# Editing a nanobody against a spore coat protein U domain

The target is a spore coat protein U domain-containing protein from Micrococcales.

Target sequence: MIMMVPTSATAATTSLSGTVNCTGTRTVYNTVRTMAEPSRTDLFLTKAAGGARSGYSMYIGVYIVANGNYHRAYFASANRYGTLQSGNNYVVNTRFRMTAQMAQASRGTCSNSWGGTLTF

Starting nanobody, numbered sequentially along the chain: QVQLVESGGGLAQAGGSLRLSCAASGRSVNDLAMAWFRQPPGKEREFVAAGLFSLGRRYYADSVKGRFTISRDNAKNTVYLQMNSLKPEDTAVYYCAADELKPSLDLDDLKYWGQGTQVTVSS

Backbone model:
Amino acid sequence: MIMMVPTSATAATTSLSGTVNCTGTRTVYNTVRTMAEPSRTDLFLTKAAGGARSGYSMYIGVYIVANGNYHRAYFASANRYGTLQSGNNYVVNTRFRMTAQMAQASRGTCSNSWGGTLTF
Amino acid sequence: QVQLVESGGGLAQAGGSLRLSCAASGRSVNDLAMAWFRQPPGKEREFVAAGLFSLGRRYYADSVKGRFTISRDNAKNTVYLQMNSLKPEDTAVYYCAADELKPSLDLDDLKYWGQGTQVTVSS
Repeated sequence: MIMMVPTSATAATTSLSGTVNCTGTRTVYNTVRTMAEPSRTDLFLTKAAGGARSGYSMYIGVYIVANGNYHRAYFASANRYGTLQSGNNYVVNTRFRMTAQMAQASRGTCSNSWGGTLTF
Repeated sequence: QVQLVESGGGLAQAGGSLRLSCAASGRSVNDLAMAWFRQPPGKEREFVAAGLFSLGRRYYADSVKGRFTISRDNAKNTVYLQMNSLKPEDTAVYYCAADELKPSLDLDDLKYWGQGTQVTVSS
């Protein structure tokens, strides 16, 4: 059987998008990804969720499948680069799910989608 | 202190190509976050492309993906923007910008900016 995740030293890059709650609660997305060596998991945010009253700041991060810990980075709005790693917790083959949330809740409706380029 | 000088702008026909250059001094382009912005006539400045070259990252605005390519020449300490399949809406002053490469960057608020170079695309 061919391995589902390569053991290569080359990071993977993907375009992704997601939706969040306008209430600012964290969403943990179902897709499981595996970090590649010597990669650093980072994101370039191209579209941020938010609205005129709440702003467009987001927390986006990773949920570590093995232990349920998560780490998040702050993005003040779109066109921001940020690392999603925290300290020495990430090694090759770490399995993770993405997380996202608006940094400030919006009462009622908001522009609830975000998108960017993930490297892992 | 970093200084940035753009060149290579000019007049092109739709469908044509231009290559912009951004010569940097003071720091290696490989140690910086480098970006291109443009300001169309009567509009706000908008992001075009970024290169975080030591990390192997390149990013593009949706409007230019597949047409524009950011690259660099370390020996000349110069960043390029290759612009292919030009459209009249690509008409703008193009700016090179840079900042320290750090774990979190606001690419719309970079520290160092060049003077700009005019690109005009006729139909």

Nothing was measured in the lab, and every structure and outcome here is a computed prediction.

## Design 1: E100A/K102S

Relative to the parent, at this point the starting nanobody, E100A/K102S made a poorer predicted binder. Both positions lie in the binder's CDR3 loop. Neither Glu100 nor the alanine replacing it had a steady contact with the target, and Ser102 only grazed the target's Tyr81, as Lys102 had. Elsewhere, the binder's Leu107 gained packing against the target's Asn79.

These contacts did not explain the decline. The charged side chains may have helped shape the loop, but the two edits could not be judged separately. Both were dropped.

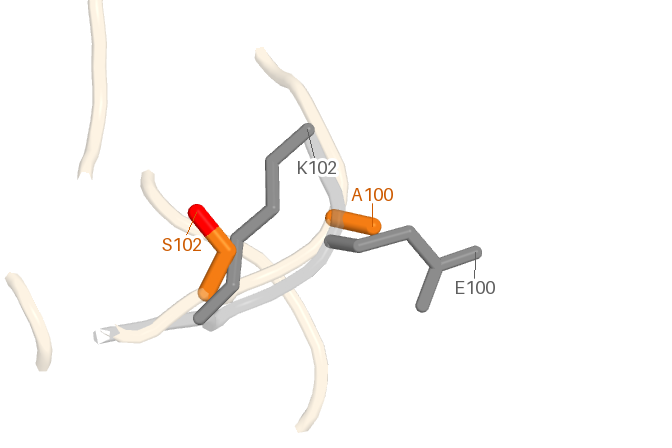
E100A/K102S, with no target residue near enough to draw; in the close-ups, old side chains are gray, new ones orange and target residues blue. Throughout, dashed lines are the polar contacts of just the one model drawn; the description keeps to bonds found in a majority of the models.

## Design 2: S104V

With S104V, the binder ranked below the parent in predicted binding. Ser104, in CDR3, lay lightly against the target's Tyr74, Tyr81 and Gly82, and valine kept only the faint contact with Tyr81 and Gly82. Further along the binder's loop, Asp108 lost its hydrogen bond and packing with the target's Asn79, while Leu107 picked up packing there.

Valine branches close to the backbone and lacks serine's hydroxyl, so it may have nudged the loop into a less favorable shape. The serine was kept.

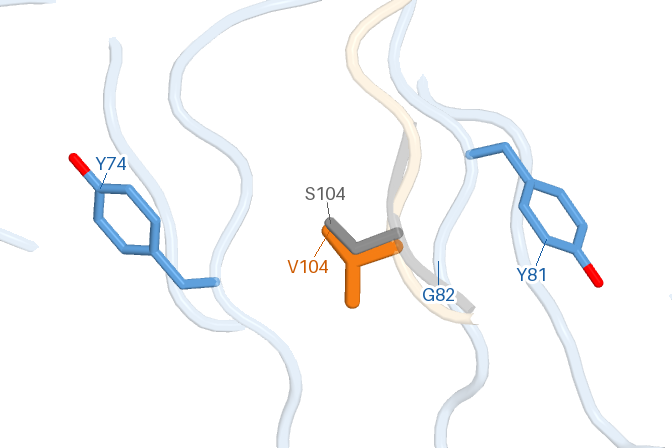
S104V beside the target's Tyr74, Tyr81 and Gly82.

## Design 3: R57K/Y59L

Compared with the parent, R57K/Y59L produced much looser predicted binding. Both residues belong to CDR2. Arg57 had formed a salt bridge with the target's Asp42, hydrogen-bonded to the backbone of Arg40 and rested against Thr119. Tyr59 had packed against the target's Phe44, Tyr81 and Thr117. The edited binder could not be placed with confidence, so its new contacts were unknown.

Lysine keeps arginine's charge without its flat, forked hydrogen-bonding group, and leucine stays hydrophobic without tyrosine's ring. Either loss could have mattered, and neither edit was carried forward.

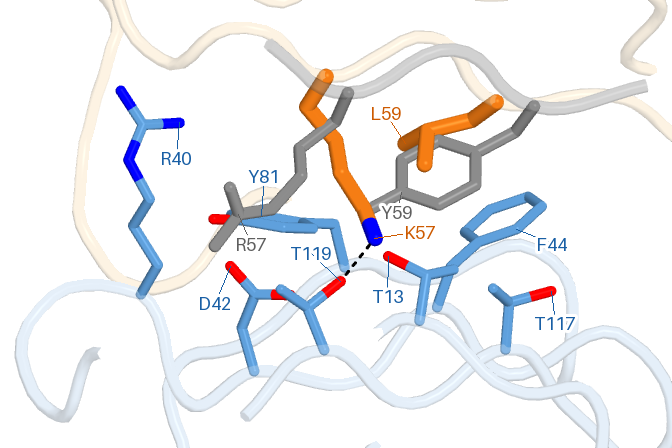
R57K/Y59L, with target residues including Arg40, Asp42, Phe44, Tyr81, Thr117 and Thr119.

## Design 4: L107F/D109K

L107F/D109K was predicted to strengthen binding. Leu107, in CDR3, had packed against the target's Phe44 and made a backbone-to-backbone hydrogen bond with Asn79. Phenylalanine kept both and also packed against Asn79, while the binder's Asp108 stopped doing so. Position 109 had no steady target contact as either aspartate or lysine.

An aromatic ring may cover the surface between Phe44 and Asn79 better than leucine does. However, reversing the charge at 109 could also have helped, by easing repulsion within an acidic loop, so the gain belonged to the pair. This design became the parent.

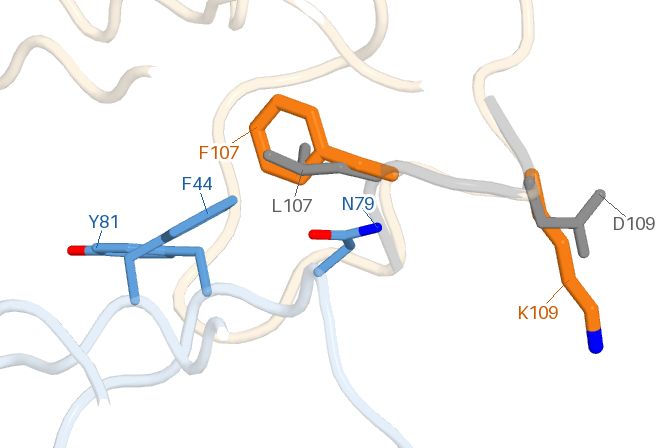
L107F/D109K near the target's Phe44, Asn79 and Tyr81.

## Design 5: F107Y/D108T

F107Y/D108T was expected to make the nanobody bind far worse than the new parent. Phe107 had lain against the target's Phe44 and Asn79, with its backbone bonded to Asn79, and Asp108 had formed a salt bridge with the target's Arg80. No reliable binding arrangement emerged for the variant.

Tyrosine adds a hydroxyl that needs both room and a polar partner, while threonine removes a charge and adds a branch beside the backbone. This design could not show which change was responsible, and both were discarded.

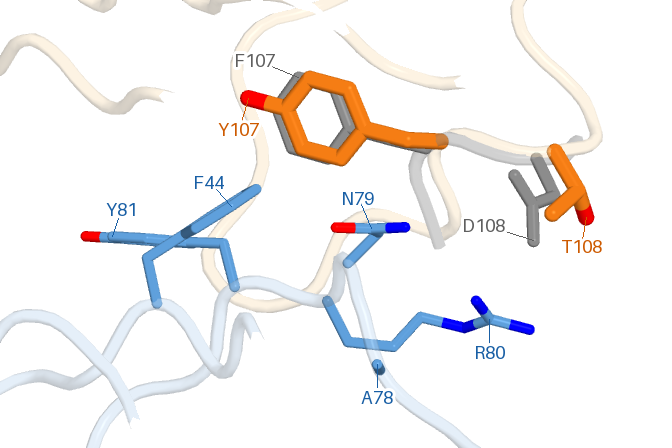
F107Y/D108T with the target's Phe44, Ala78, Asn79, Arg80 and Tyr81.

## Design 6: L55D

Relative to the parent, L55D made a much poorer predicted binder. Leu55, in CDR2, had packed against Arg40 in a target loop. With aspartate there, the position of the whole binder became uncertain.

An acid beside an arginine looks attractive on paper, but arginine also has a long hydrocarbon stem that a leucine can lean on. Aspartate probably gave up that nonpolar contact without finding a useful charge pairing in return. Leu55 stayed.

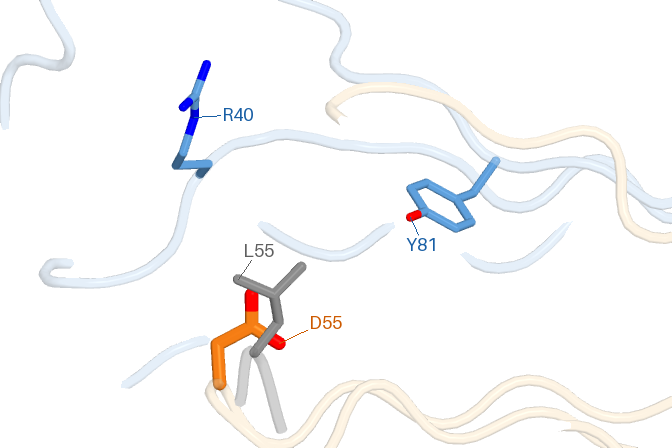
L55D near the target's Arg40 and Tyr81.

## Design 7: R57Y

With R57Y, the binder fell far below the parent in predicted binding. In this parent, Arg57 formed salt bridges with the target's Glu37 and Asp42 and packed against Thr119. Tyrosine hydrogen-bonded to Asp42 and packed against Asp42, Tyr81 and Thr119.

The new side chain thus found plenty to touch, but it could not pair its charge with the acidic residues as arginine had. The loss of those salt bridges, perhaps along with an awkward fit for the ring, was the likely cost. The edit was dropped.

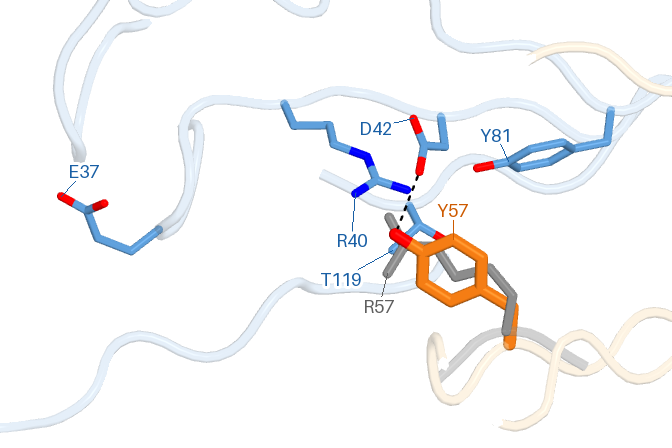
R57Y among the target's Glu37, Arg40, Asp42, Tyr81 and Thr119.

## Design 8: L55I

Compared with the parent, L55I produced roughly equivalent predicted binding. Isoleucine packed against the target's Arg40 just as leucine had.

The two side chains have the same size and nonpolar character but branch at different points. Read alongside L55D, this suggested that hydrophobic contact mattered more here than exact shape. With no clear gain, the parent kept its leucine.

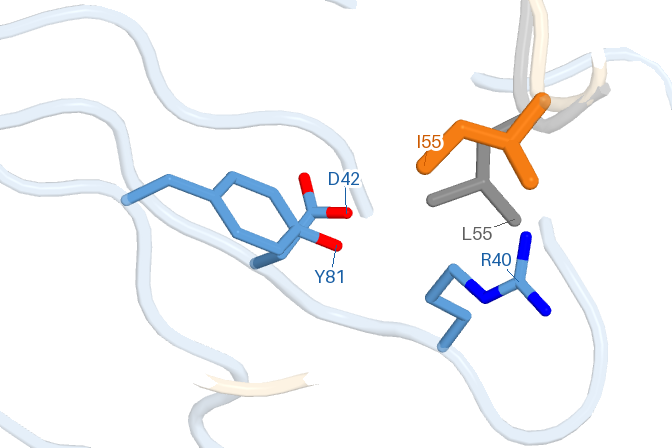
L55I beside the target's Arg40, Asp42 and Tyr81.

## Design 9: Y59I

Y59I was predicted to weaken binding sharply. The binder's Tyr59 had spanned Phe44, Tyr81 and Thr117 on the target's strands, and the isoleucine variant yielded no trustworthy complex.

Unlike design 3, this changed position 59 alone, and it showed that being hydrophobic was not enough. A short, branched side chain presumably could not reproduce the reach and flat face of tyrosine against this partly aromatic surface. Tyr59 was retained.

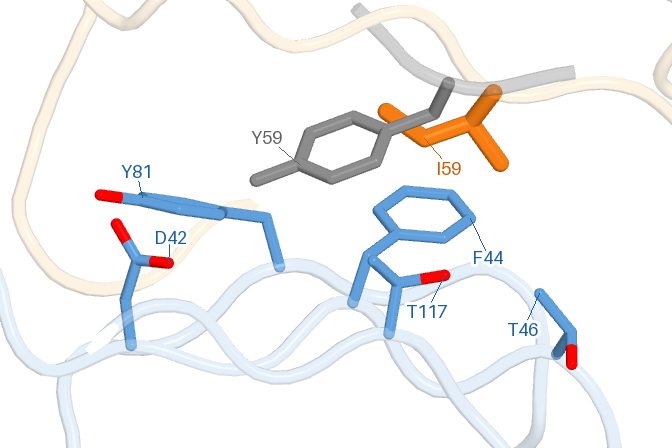
Y59I with the target's Asp42, Phe44, Thr46, Tyr81 and Thr117.

## Design 10: L52F

L52F was expected to make the nanobody bind far worse. Leu52, in CDR2, packed against the target's Tyr81, and phenylalanine did the same, so the contacts offered no explanation.

One possibility is crowding, since the binder's Tyr59 also leaned on Tyr81 and a larger, stiffer neighbor could have disturbed that arrangement. Placing a ring next to a ring did not guarantee a better fit, and the edit was set aside.

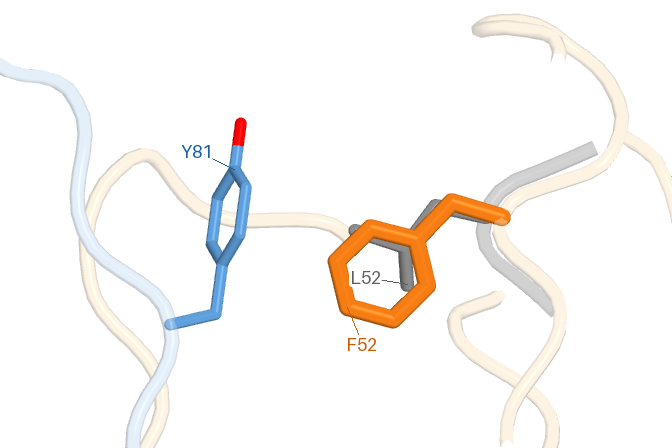
L52F against the target's Tyr81.

## Design 11: Y59W/S104G

Relative to the parent, Y59W/S104G made a much poorer predicted binder. Tyr59 had packed against the target's Phe44, Tyr81 and Thr117, while Ser104 had only brushed Tyr81 and Gly82. The variant had no dependable placement from which to read new contacts.

Tryptophan is aromatic but bulkier than tyrosine, and glycine can make a loop more flexible. Earlier single edits at both positions had been unfavorable, so either could have contributed. Neither was kept.

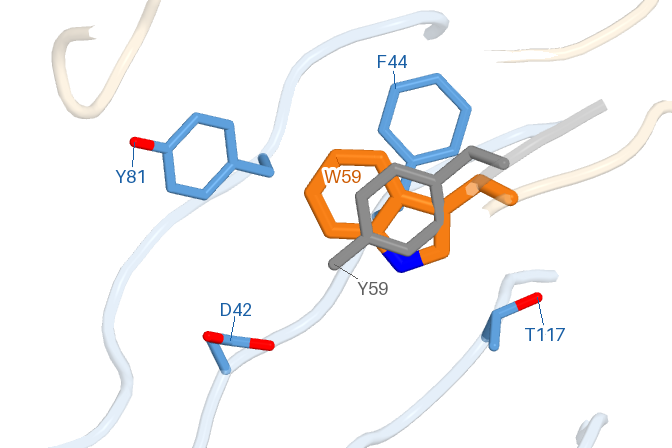
The Y59W edit with the target's Asp42, Phe44, Tyr81 and Thr117.

## Design 12: R57A

With R57A, the binder ranked below the parent in predicted binding. Alanine still touched the target's Thr119, but the salt bridges to Glu37 and Asp42 were gone. Elsewhere, the binder's Tyr59 gained a hydrogen bond to the target's Thr119, framework Lys65 gained one to Ser15, and Phe107 began packing against Tyr81.

The decline was smaller than with R57Y. Both edits removed the positive charge, but alanine may have left room for the interface to settle and partly compensate. Arginine remained in place.

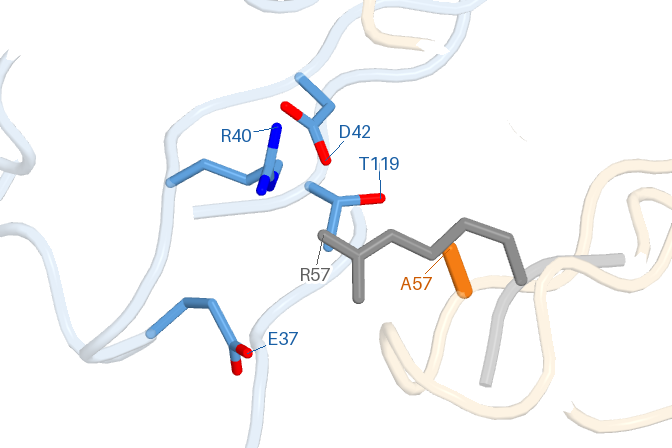
R57A near the target's Glu37, Arg40, Asp42 and Thr119.

## Design 13: D106W

Compared with the parent, D106W produced much looser predicted binding. Asp106, in CDR3, had both packed against the target's Arg80 and formed a salt bridge with it. Tryptophan preserved only the packing.

Aromatic rings can stack well on arginine, but here that apparently did not replace the charge pair. The added bulk may also have strained the loop, whose neighboring residues made backbone hydrogen bonds to the target. The aspartate stayed.

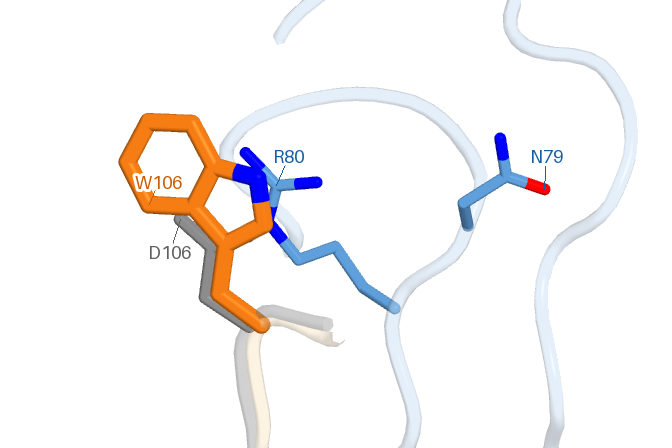
D106W beside the target's Asn79 and Arg80.

## Design 14: D108S

D108S was predicted to leave binding about unchanged. Asp108 had formed a salt bridge with the target's Arg80, whereas serine made only glancing contact with Asn79 and Arg80. The binder's Pro103 also gained a backbone hydrogen bond to the target's Thr83.

This salt bridge seemed dispensable, perhaps because the binder's Asp106 already paired with the same arginine. It also became less likely that losing the charge alone explained design 5. The parent was not replaced.

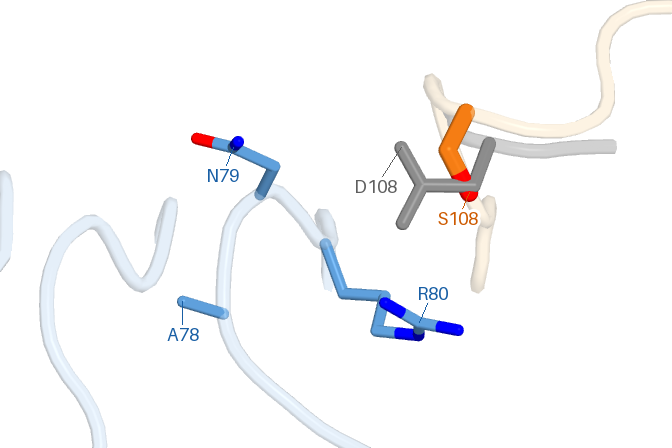
D108S with the target's Ala78, Asn79 and Arg80.

## Design 15: Y59K

Y59K was expected to make the nanobody bind far worse. In place of a complex with Tyr59 packed on the target's Phe44, Tyr81 and Thr117, there was again no convincing fit.

Lysine has length, but it is narrow, flexible and charged, which probably suited this patch poorly. Together with Y59I, the result pointed to a need for tyrosine's particular shape and chemistry. The edit was discarded.

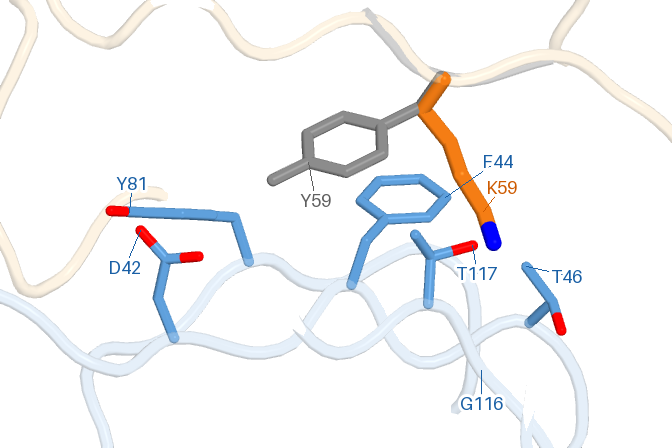
Y59K laid onto the parent's pose, with target residues including Asp42, Phe44, Tyr81 and Thr117.

## Design 16: D108N

Relative to the parent, D108N made a better predicted binder. Asparagine gave up the salt bridge to the target's Arg80 and instead hydrogen-bonded to Ser77, Asn79 and the backbone of Ala78. The binder's Ser104 gained a hydrogen bond to Arg80, while Leu105 lost its packing on Tyr81 and Asp106 lost its packing on Arg80 but kept its salt bridge.

Asparagine is close to aspartate in size, but its amide can donate hydrogen bonds as well as accept them. That probably suited the polar spot where a target loop enters a strand. Serine had also removed the charge without improving the prediction, which pointed to the new hydrogen bonds as the source of the gain. This edit was carried forward.

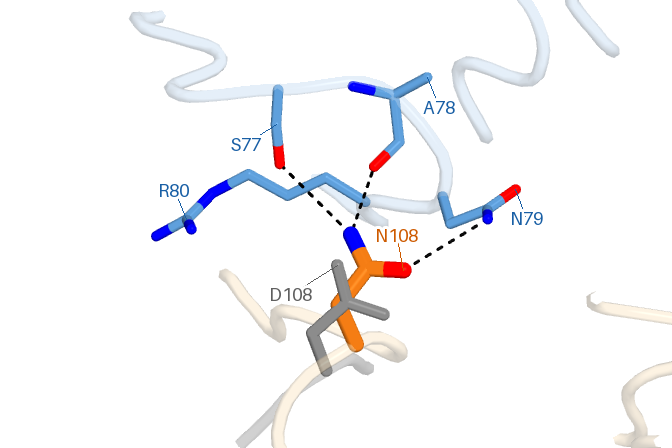
D108N with the target's Ser77, Ala78, Asn79 and Arg80.

## The final design

The best design overall was design 16, carrying L107F/D108N/D109K. It was predicted to bind far better than the starting nanobody, although its modelled interface was only moderately confident.

Final sequence: QVQLVESGGGLAQAGGSLRLSCAASGRSVNDLAMAWFRQPPGKEREFVAAGLFSLGRRYYADSVKGRFTISRDNAKNTVYLQMNSLKPEDTAVYYCAADELKPSLDFNKLKYWGQGTQVTVSS

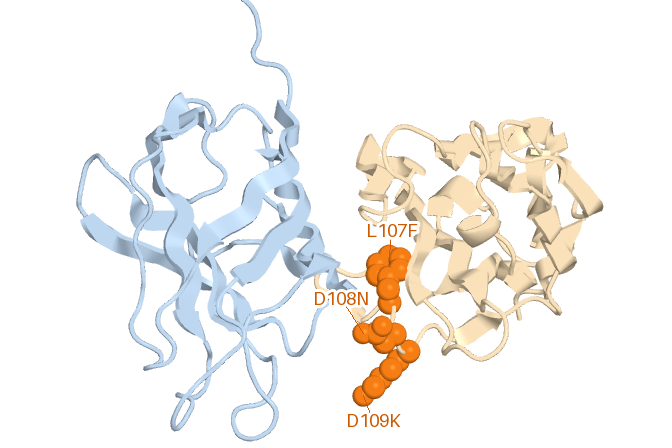
The whole final complex, with the target pale blue, the binder pale orange and the side chains that differ from the start shown as orange spheres.

## What this target wants from a binder

The predictions favored a CDR3 running alongside a target strand, with the backbones of the binder's Pro103, Leu105 and Phe107 bonded to the target's Thr83, Tyr81 and Asn79, respectively. Along that stretch they favored serine at 104 and aspartate at 106, both facing the target's Arg80, and asparagine at 108 for the polar groups from Ser77 to Asn79. Phenylalanine at 107 covered the target's Phe44 and Asn79, though its benefit was seen only together with Lys109.

In CDR2, they favored tyrosine at 59 across the target's Phe44, Tyr81 and Thr117, arginine at 57 for Glu37 and Asp42, leucine at 52 against Tyr81, and leucine or isoleucine at 55 against Arg40. The framework contributed Phe47 on the target's Phe44 and Asn79 and Lys65 on Ser15, neither of which was edited.

The predictions argued against replacing the binder's Tyr59 or Arg57, putting an acid at 55, or adding bulk at 52, 104 or 106. They also advised caution with Glu100 and Lys102, whose joint replacement was unfavorable despite their having almost no contact with the target.